# Mutating an antibody Fv against a bacterial UPF0033 domain-containing protein

The target is a bacterial UPF0033 domain-containing protein: MTQGPKVVNPDKHIDCIGLFCPMPIVKTREAMREMVLGQVLEMLSDDPGSDPDMRVWAERSGNELLEVSRARAIYRFLVRKTR

The starting Fv, numbered sequentially along each chain: VH: EVQLVESGGGLVQPGGSLRLSCAASGFNFSTSFMNWVRQAPGKGLEWVGEILPRFGDYTTHYAESVKGRFTISRDDSKNSLYLQMNSLKTEDTAVYYCAREVVIYLSPGGYREEMGPWGQGTTVTVSS VL: DIVMTQTPLSLSVTPGQPASISCKSSQSLLGGDGTIYLNWVLQKPGQSPQRLIYEASNRASGVPDRFSGSGSGTDFTLKISRVEAEDVGVYYCMQDLKKLTFGQGTKLEIK

The two are predicted to dock like this:
């Protein structure tokens, strides 16, 4: 909410372009298991359903959703591992 | 503050070469779609080409008028965009701008956009 | 490529009067995600282009309420409800659905 123009450098990047529900969430869970608390995951998706799905997943998992953005229908998610 | 600064323009003869640079700051350059746009004297804006970020394998696309003669590249570690222009023609005379693709932020902090800025431009004159 | 056609190419407007610019695209600018990939850009004299409108009708940050965009599919309109001296310049419609292409530009002058 307060992170508007900040530049955040992710620690891990996963490319989910071309994947549909539930695969972007599945890939996110897999990547998070390999990460250390405090690290930031960048996930890319061209499935607009990923927007609400990532919001729900971040809330339920207790991880912090730092950014959701879009350019040319490609959604970019930044999530900090907090659990 | 978001900035794009072009450089490298100048006077060159037909058939010559020139390399333009664009220095970026204040935004996440490594995930941005970047474009070159030109404006011939007294004319409108004309797209020259684009380069996708790393997640798009740095793929480039060009306008037909420059394909085969111009090459776009980027160096994410230096936040820099480049345009190599070869086999220049008089019709390539223009002010050249670099530009970032619009980004729509959906969360957190509500819906907002970042479009631009465009750089100040650098002038290329191709003349005998 | 998607061709963008603007009309008129030139406007002379008395300050305080409205202005309207039309833009037509050769293909629908509605993306698969439901977004309309139509933008309006202003280039003031001696300056670089600057954003006004994105997604056909959304004002960019800092753009006054007197600017409004509308339209869908292939037909789009930019309106200025009350033209001010600072609005002088060339207005371009621009699509970013596939690559980027610009209209020819509409030059707005104060009379």
């Amino acid at each position: 909410m307060t992170q508007g123009p900040k530049v955040v450098n992710p620690d891990k990047h996963i490319d989910c372009i071309g994947l549909f529900c539930p695969m972007p969430i599945v890939k996110t869970r897999e990547a998070m298991r390999e990460m250390v608390l405090g690290q930031v995951l960048e996930m890319l998706s061209d499935d607009p359903g990923s927007d609400p799905d990532m919001r729900v997943w971040a809330e339920r998992s207790g991880n912090e959703l730092l950014e959701v953005s879009r350019a040319r229908a490609i959604y970019r998610f930044l999530v900090r591992k907090t659990r | 503050e978001v900035q794009l600064v072009e450089s490298g323009g100048g006077l060159v003869q037909p058939g010559g070469s020139l390399r333009l640079s664009c220095a970026a700051s204040g935004f996440n350059f490594s995930t941005s779609f970047m474009n070159w746009v030109r404006q011939a004297p007294g004319k409108g804006l004309e797209w020259v080409g684009e380069i996708l970020p790393r997640f798009g394998d740095y793929t480039t696309h060009y306008a037909e008028s420059v394909k085969g003669r111009f090459t776009i590249s980027r160096d994410d570690s230096k936040n820099s965009l480049y345009l190599q222009m070869n086999s220049l023609k008089t019709e390539d005379t223009a002010v050249y701008y670099c530009a970032r693709e619009v980004v729509i932020y959906l969360s957190p902090g509500g819906y907002r956009e970042e479009m631009g800025p465009w750089g100040q431009g650098t002038t290329v004159t191709v003349s005998s | 490529d998607i061709v963008m056609t603007q009309t008129p190419l030139s406007l002379s407007v008395t300050p305080g009067q409205p202005a309207s610019i039309s833009c037509k695209s050769s293909q629908s600018l509605l993306g698969g995600d439901g977004t309309i990939y139509l933008n309006w850009v202003l280039q003031k004299p001696g300056q670089s282009p600057q954003r006004l409108i994105y997604e056909a009708s959304n004002r960019a940050s800092g753009v006054p309420d007197r600017f409004s965009g509308s339209g869908s599919g292939t037909d789009f309109t930019l309106k200025i409800s009350r033209v001010e001296a600072e609005d002088v310049g060339v207005y371009y419609c621009m699509q970013d659905l596939k690559k980027l292409t610009f209209g020819q530009g509409t030059k707005l002058e104060i009379k």

All structures and binding effects here are computed rather than measured, so they may be mistaken.

## Step 1: heavy-chain L106M and P108Y

Q: Heavy-chain Leu106 pairs backbones with target Val68 and packs against it and Tyr75, while heavy-chain Pro108 grazes target Gln3, Leu66 and Glu67. Does the L106M, P108Y variant gain or lose affinity?

A: Neither; predicted affinity is conserved, and the starting design remains the current lead. Met106 keeps leucine's contacts and adds target Ser69 and a backbone hydrogen bond to target Arg55, which Tyr108 only brushes. Extra contacts need not mean a better design.

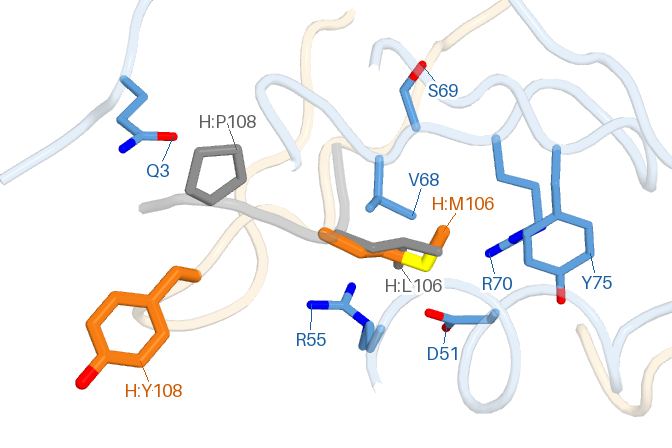
Heavy-chain L106M and P108Y near target Arg55, Val68 and Tyr75, with old side chains gray, new ones orange and target residues blue. Here and below, any dashes link polar atoms that lie close in one sampled model; only those that persist from model to model count as bonds in the text.

## Step 2: heavy-chain R112T and light-chain T35I

Q: Heavy-chain Arg112 skims target Gly4, and light-chain Thr35 just reaches target Arg70. Should R112T with T35I be avoided?

A: No, the pair boosts predicted binding and is carried forward. Thr112 has no lasting contact, while Ile35 rests against target Arg70, plausibly suiting the hydrocarbon stretch of that side chain. The gain comes although light-chain Asp33 loses its salt bridge to the same arginine.

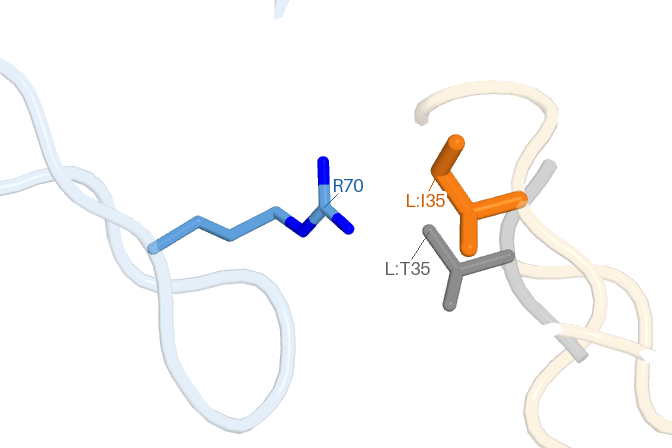
Light-chain T35I beside target Arg70.

## Step 3: heavy-chain F27N and light-chain E55Y

Q: Heavy-chain Phe27 has no stable contact with the target, and light-chain Glu55 forms a salt bridge with target Arg70. Do F27N and E55Y leave binding intact?

A: No, they impair modelled binding and are dropped. Asn27 grazes target Pro5, Tyr55 hardly reaches target Arg70, and heavy-chain Ser107 loses its hold on target Val68. Removing the negative charge opposite an arginine is a likely cause.

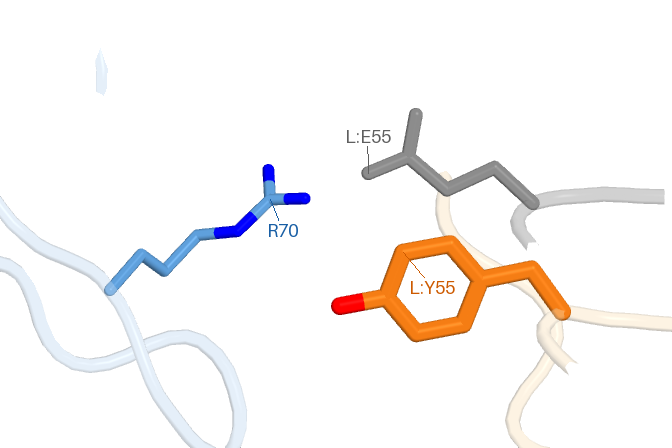
Light-chain E55Y beside target Arg70.

## Step 4: heavy-chain S107Q and light-chain Y37W

Q: Heavy-chain Ser107 pairs backbones with target Val68. Light-chain Tyr37 lies against target Arg72 and Ala73, hydrogen bonding to the latter's backbone. Do S107Q and Y37W make a better binder?

A: No, a worse one is predicted, and the current lead stays. The variant cannot be placed reliably on the target, so its contacts are unknown. Either larger side chain might crowd a close fit.

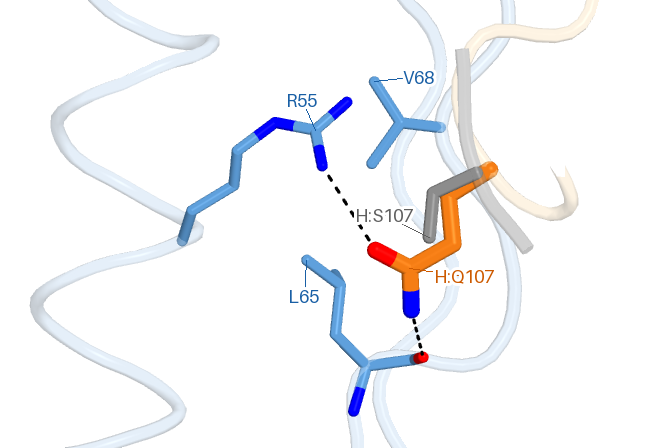
Heavy-chain S107Q with target Arg55, Leu65 and Val68.

## Step 5: heavy-chain T31W and light-chain E55A

Q: Heavy-chain Thr31 brushes target Arg76, and light-chain Glu55 pairs its charge with target Arg70. Does the T31W, E55A variant gain or lose affinity?

A: It loses predicted affinity and is set aside. No trustworthy arrangement of the complex emerges. Alanine cannot keep the salt bridge, though the bulky tryptophan may also contribute.

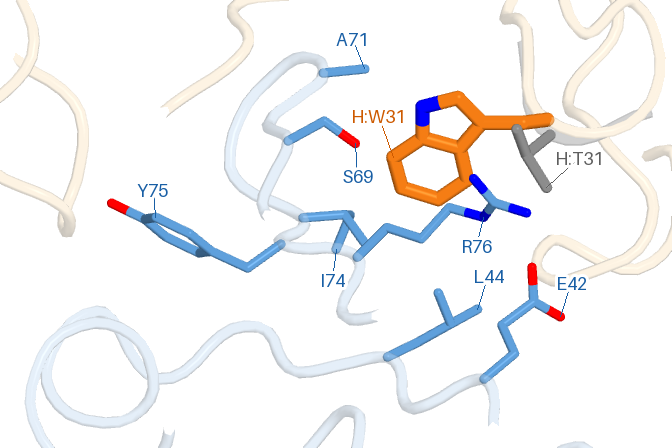
Heavy-chain T31W with target Glu42, Leu44, Ile74 and Arg76.

## Step 6: heavy-chain G56N and L106I

Q: Heavy-chain Gly56 has no regular partner, while heavy-chain Leu106 sits against target Val68 and Tyr75. Should G56N with L106I be avoided?

A: No, computed binding improves, and both join the current lead. Ile106 keeps leucine's contacts, and Asn56 lightly meets target Asp15, Ile17 and Leu44. Heavy-chain Phe55 now also packs against target His13, and light-chain Tyr37 against target Arg70, so the benefit may come from neighbours settling closer.

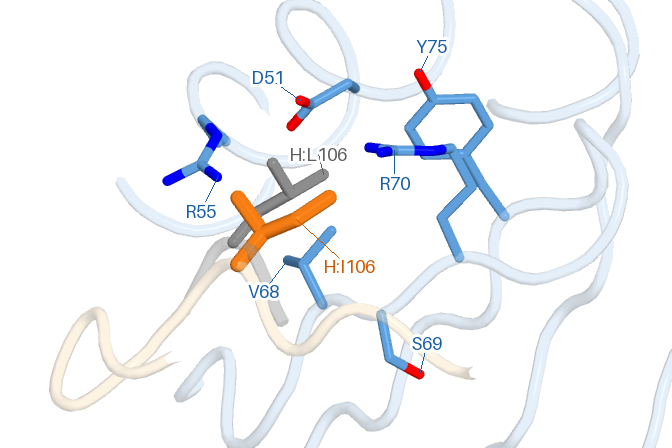
Heavy-chain L106I near target Val68, Ser69 and Tyr75.

## Step 7: heavy-chain F55A and Y105H

Q: Heavy-chain Phe55 covers target His13, Glu42 and Leu44, and heavy-chain Tyr105 leans on target Pro5, Glu67 and Ser69. Do F55A and Y105H leave binding intact?

A: Yes, and they are predicted to improve it, so both are kept. Ala55 retains only target Leu44, and His105 skims target Glu67, Val68 and Ser69. Light-chain Tyr37 gains a hydrogen bond to the backbone of target Arg72, but with so much packing lost, the contacts do not readily explain the result.

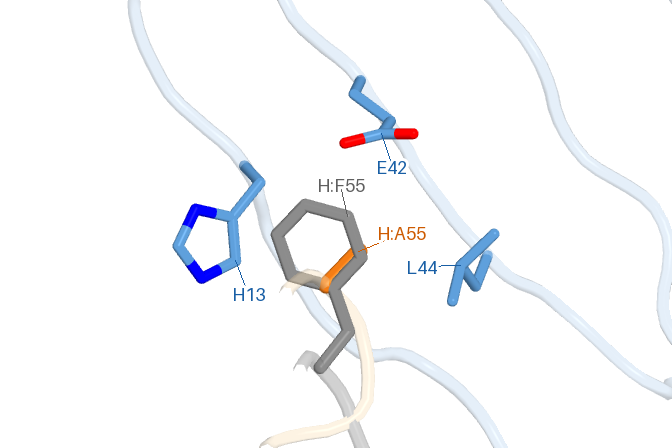
Heavy-chain F55A with target His13, Glu42 and Leu44.

## Step 8: heavy-chain F27V and V102P

Q: Heavy-chain Phe27 makes no persistent contact, and heavy-chain Val102 grazes target Arg70, Ala71 and Arg72. Do F27V and V102P make a better binder?

A: No, predicted binding is about the same, and neither is adopted. Val27 still has no partner, and Pro102 brushes target Arg70 and Ala71. Both positions seem peripheral, although heavy-chain Phe33 and light-chain Leu100 stop packing against target Arg72.

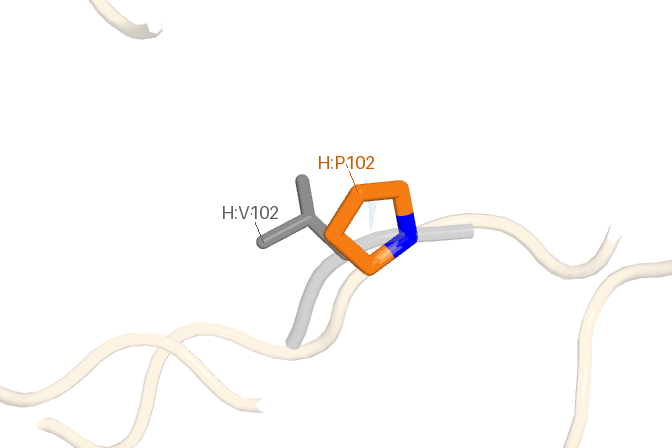
Heavy-chain V102P, with no target residue close enough to draw.

## Step 9: heavy-chain P108G and light-chain L97F

Q: Heavy-chain Pro108 just reaches target Leu66 and Glu67, while light-chain Leu97 has no consistent contact. Does the P108G, L97F variant gain or lose affinity?

A: It loses a great deal of predicted affinity and is discarded. Gly108 loses touch with the target, and Phe97 grazes target Arg72. Light-chain Leu100 leaves that arginine, and light-chain Tyr37 loses a hydrogen bond to target Arg70. Glycine may loosen the CDR-H3 loop, or phenylalanine may displace its neighbours.

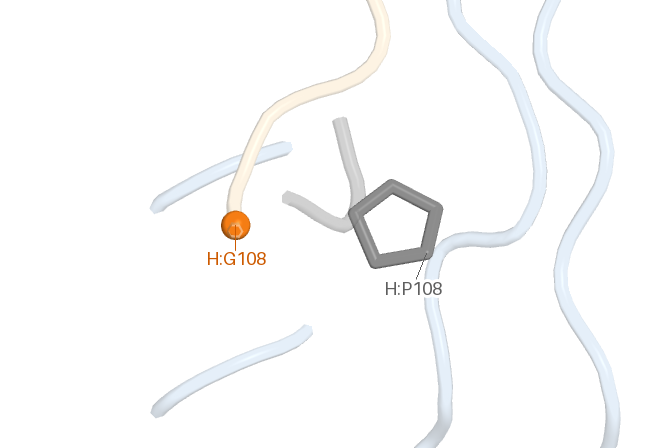
Heavy-chain P108G, with the old binder laid onto the new pose and no target residue near enough to draw.

## Step 10: heavy-chain I106M and light-chain Y37F

Q: Heavy-chain Ile106 nestles against target Val68, Ser69 and Tyr75. Light-chain Tyr37 contacts target Arg70, Arg72 and Ala73, hydrogen bonding to Arg70 and the Arg72 backbone. Should I106M with Y37F be avoided?

A: Yes, modelled binding drops, so the current lead stands. Met106 adds contacts with target Arg55 and Arg70, but Phe37 keeps only its packing against target Arg72 and Ala73. Since methionine is tolerated in step 1, the missing tyrosine hydroxyl is the likelier cause.

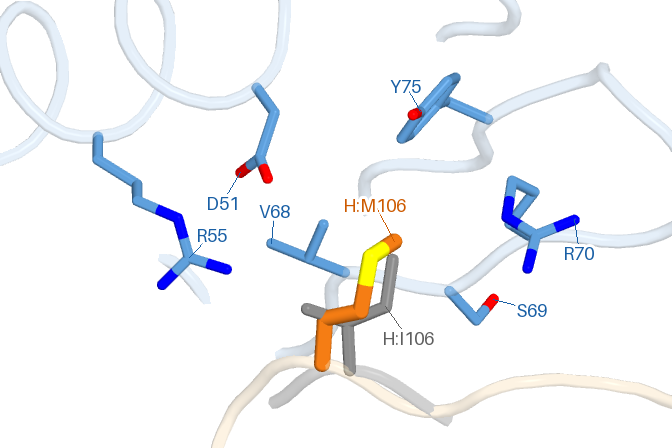
Heavy-chain I106M near target Arg55, Val68, Arg70 and Tyr75.

## Step 11: heavy-chain E101R and light-chain Y37F

Q: Heavy-chain Glu101 lies against target Arg72, and light-chain Tyr37 hydrogen bonds to that residue's backbone and to target Arg70. Do E101R and Y37F leave binding intact?

A: No, they severely impair predicted binding and are rejected. The modelled complex is too uncertain to read contacts from. Besides removing the hydroxyl, the pair puts a positive charge next to target Arg72, which probably repels it.

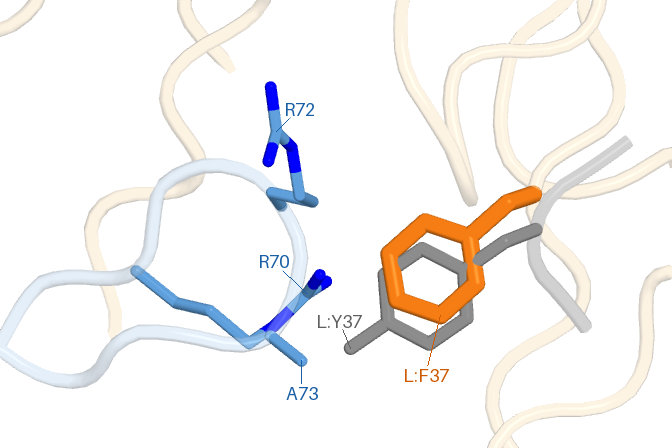
Light-chain Y37F with target Arg70, Arg72 and Ala73.

## Step 12: heavy-chain A55T and V103Y

Q: Heavy-chain Ala55 rests on target Leu44, and heavy-chain Val103 skims target Ser69 and Arg70. Do A55T and V103Y make a better binder?

A: No, a far worse one is predicted, and neither is kept. Thr55 brushes target Asp15 and Leu44, while Tyr103 presses on target Ser69, Arg70, Ala71 and Arg76. Heavy-chain Phe33 comes away from target Ala71 and Arg72, suggesting that the new ring gains contacts at a neighbour's expense.

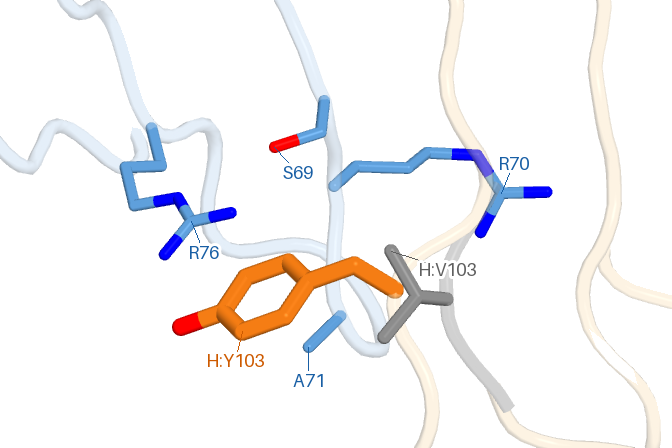
Heavy-chain V103Y with target Ser69, Arg70, Ala71 and Arg76.

## Step 13: heavy-chain V102E and light-chain Y37M

Q: Heavy-chain Val102 lightly meets target Arg70, Ala71 and Arg72, while light-chain Tyr37 packs and hydrogen bonds with both arginines. Does the V102E, Y37M variant gain or lose affinity?

A: Computed affinity falls sharply, leaving the current lead unchanged. Glu102 grazes target Arg70 and Ala71 without forming a salt bridge, and Met37 holds only target Arg72. Losing both ring and hydroxyl probably hurts, and an unpaired charge may add to the cost.

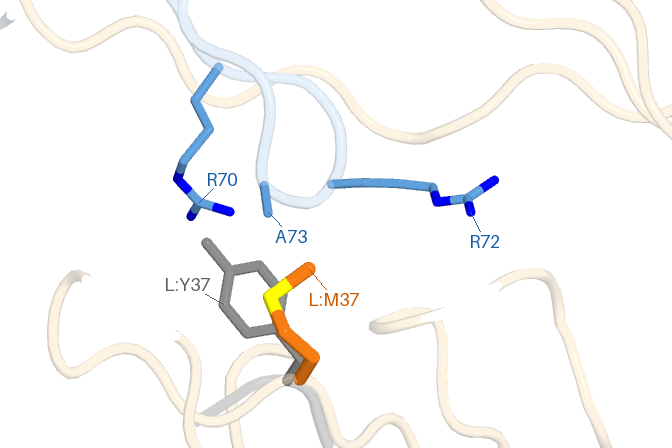
Light-chain Y37M with target Arg70, Arg72 and Ala73.

## Step 14: heavy-chain F33W

Q: Heavy-chain Phe33 sits against target Ala71, Arg72 and Ile74. Should F33W be avoided?

A: No, this single mutation boosts predicted binding and enters the current lead. Trp33 meets the same residues, and its broader ring probably covers them more fully. Among other shifts, heavy-chain Ala55 trades target Leu44 for a backbone hydrogen bond to target His13. Target Arg70 gains packing from heavy-chain Ile106 but loses hydrogen bonds from heavy-chain Tyr111 and light-chain Tyr37.

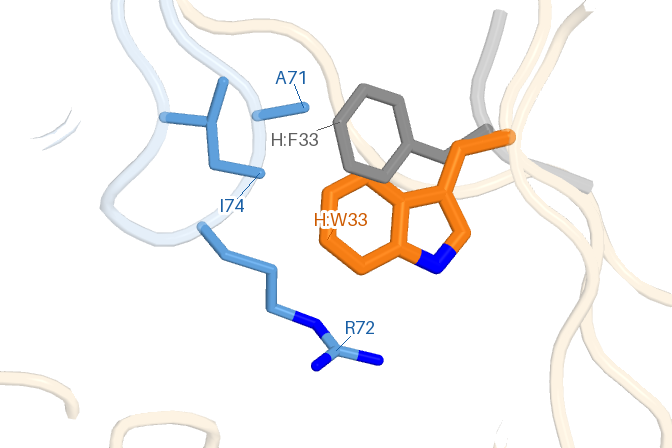
Heavy-chain F33W with target Ala71, Arg72 and Ile74.

## Step 15: heavy-chain W33V and V103Y

Q: Heavy-chain Trp33 covers target Ala71, Arg72 and Ile74, and heavy-chain Val103 brushes target Ser69 and Arg70. Do W33V and V103Y leave binding intact?

A: No, expected binding is much weaker, and both are dropped. The variant finds no dependable placement. Valine likely cannot replace the broad ring, and Tyr103 also accompanies the large loss in step 12.

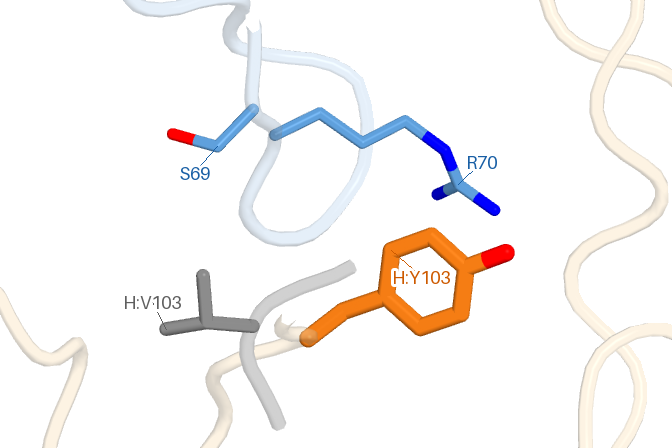
Heavy-chain V103Y near target Ser69 and Arg70, with the variant laid onto the earlier design's pose.

## Step 16: heavy-chain N56R

Q: Heavy-chain Asn56 grazes target Ile17, Leu44 and Ile74. Does N56R make a better binder?

A: No, it is predicted to be no different, so asparagine stays. Arg56 forms a salt bridge with target Asp15 and lies against target Ile17 and Leu44. The cost of ordering a long side chain and stripping its water may cancel those gains.

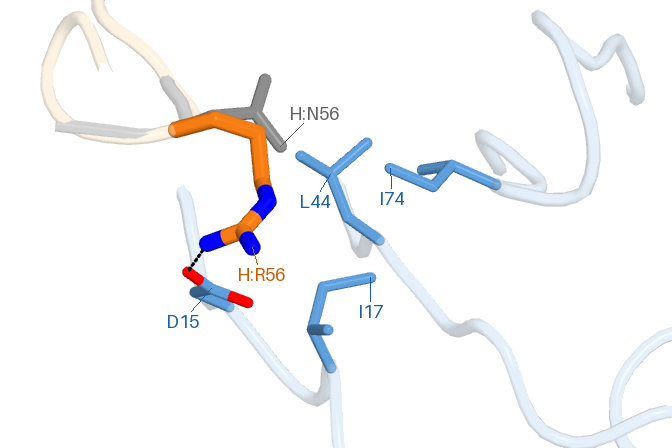
Heavy-chain N56R with target Asp15, Ile17, Leu44 and Ile74.

## Step 17: heavy-chain A55T and light-chain E55Q

Q: The backbone of heavy-chain Ala55 hydrogen bonds to target His13, and light-chain Glu55 makes its salt bridge with target Arg70. Does the A55T, E55Q variant gain or lose affinity?

A: It loses predicted affinity heavily and is not adopted. Thr55 packs against target His13 without the hydrogen bond, and Gln55 offers target Arg70 only a neutral hydrogen bond. The lost charge fits steps 3 and 5, but A55T also features in step 12 and may share the blame.

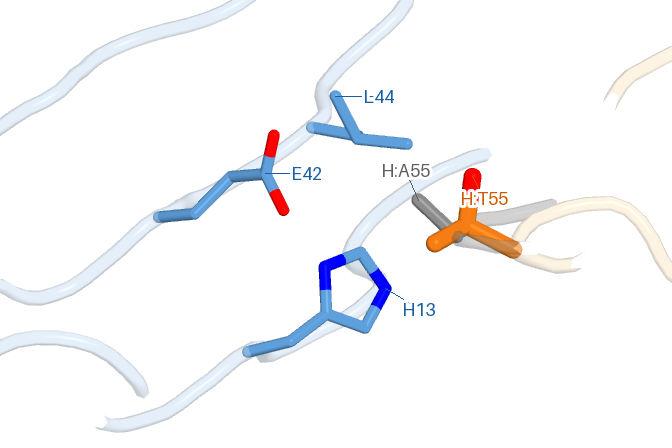
Heavy-chain A55T with target His13, Glu42 and Leu44.

## The resulting design and what the target wants

The best design comes from step 14 and is predicted to bind far better than the start, with a confidently modelled interface. It carries heavy-chain F33W, F55A, G56N, Y105H, L106I and R112T, plus light-chain T35I.

Its sequence: VH: EVQLVESGGGLVQPGGSLRLSCAASGFNFSTSWMNWVRQAPGKGLEWVGEILPRANDYTTHYAESVKGRFTISRDDSKNSLYLQMNSLKTEDTAVYYCAREVVIHISPGGYTEEMGPWGQGTTVTVSS VL: DIVMTQTPLSLSVTPGQPASISCKSSQSLLGGDGIIYLNWVLQKPGQSPQRLIYEASNRASGVPDRFSGSGSGTDFTLKISRVEAEDVGVYYCMQDLKKLTFGQGTKLEIK

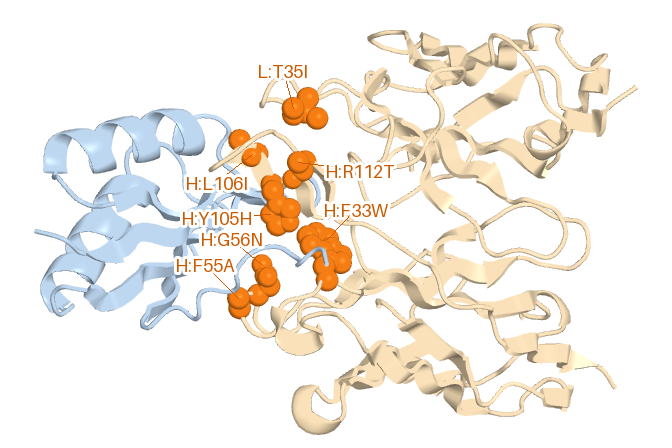
The whole final complex, with the target pale blue, the binder pale orange and side chains that differ from the start as orange spheres.

The predictions favor a binder built around target Arg70 and Arg72, giving each both negative charge and packing. Target Arg72 pairs with heavy-chain Glu50 and Glu101 and lies against aromatic rings, preferably tryptophan at heavy-chain 33 and tyrosine at light-chain 37. Target Arg70 pairs with light-chain Glu55 and rests against the nonpolar light-chain Ile35.

Along the target strand, heavy-chain Ile104, Ile106 and Ser107 make backbone hydrogen bonds with target Arg70 and Val68, and a hydrophobic side chain at heavy-chain 106 meets target Tyr75. Alanine suffices at heavy-chain 55.

The predictions discourage removing the charge of light-chain Glu55, replacing light-chain Tyr37, or introducing heavy-chain Arg101, Tyr103, Thr55 or Gly108. Each of these warnings rests on paired mutations, so individual blame remains an inference.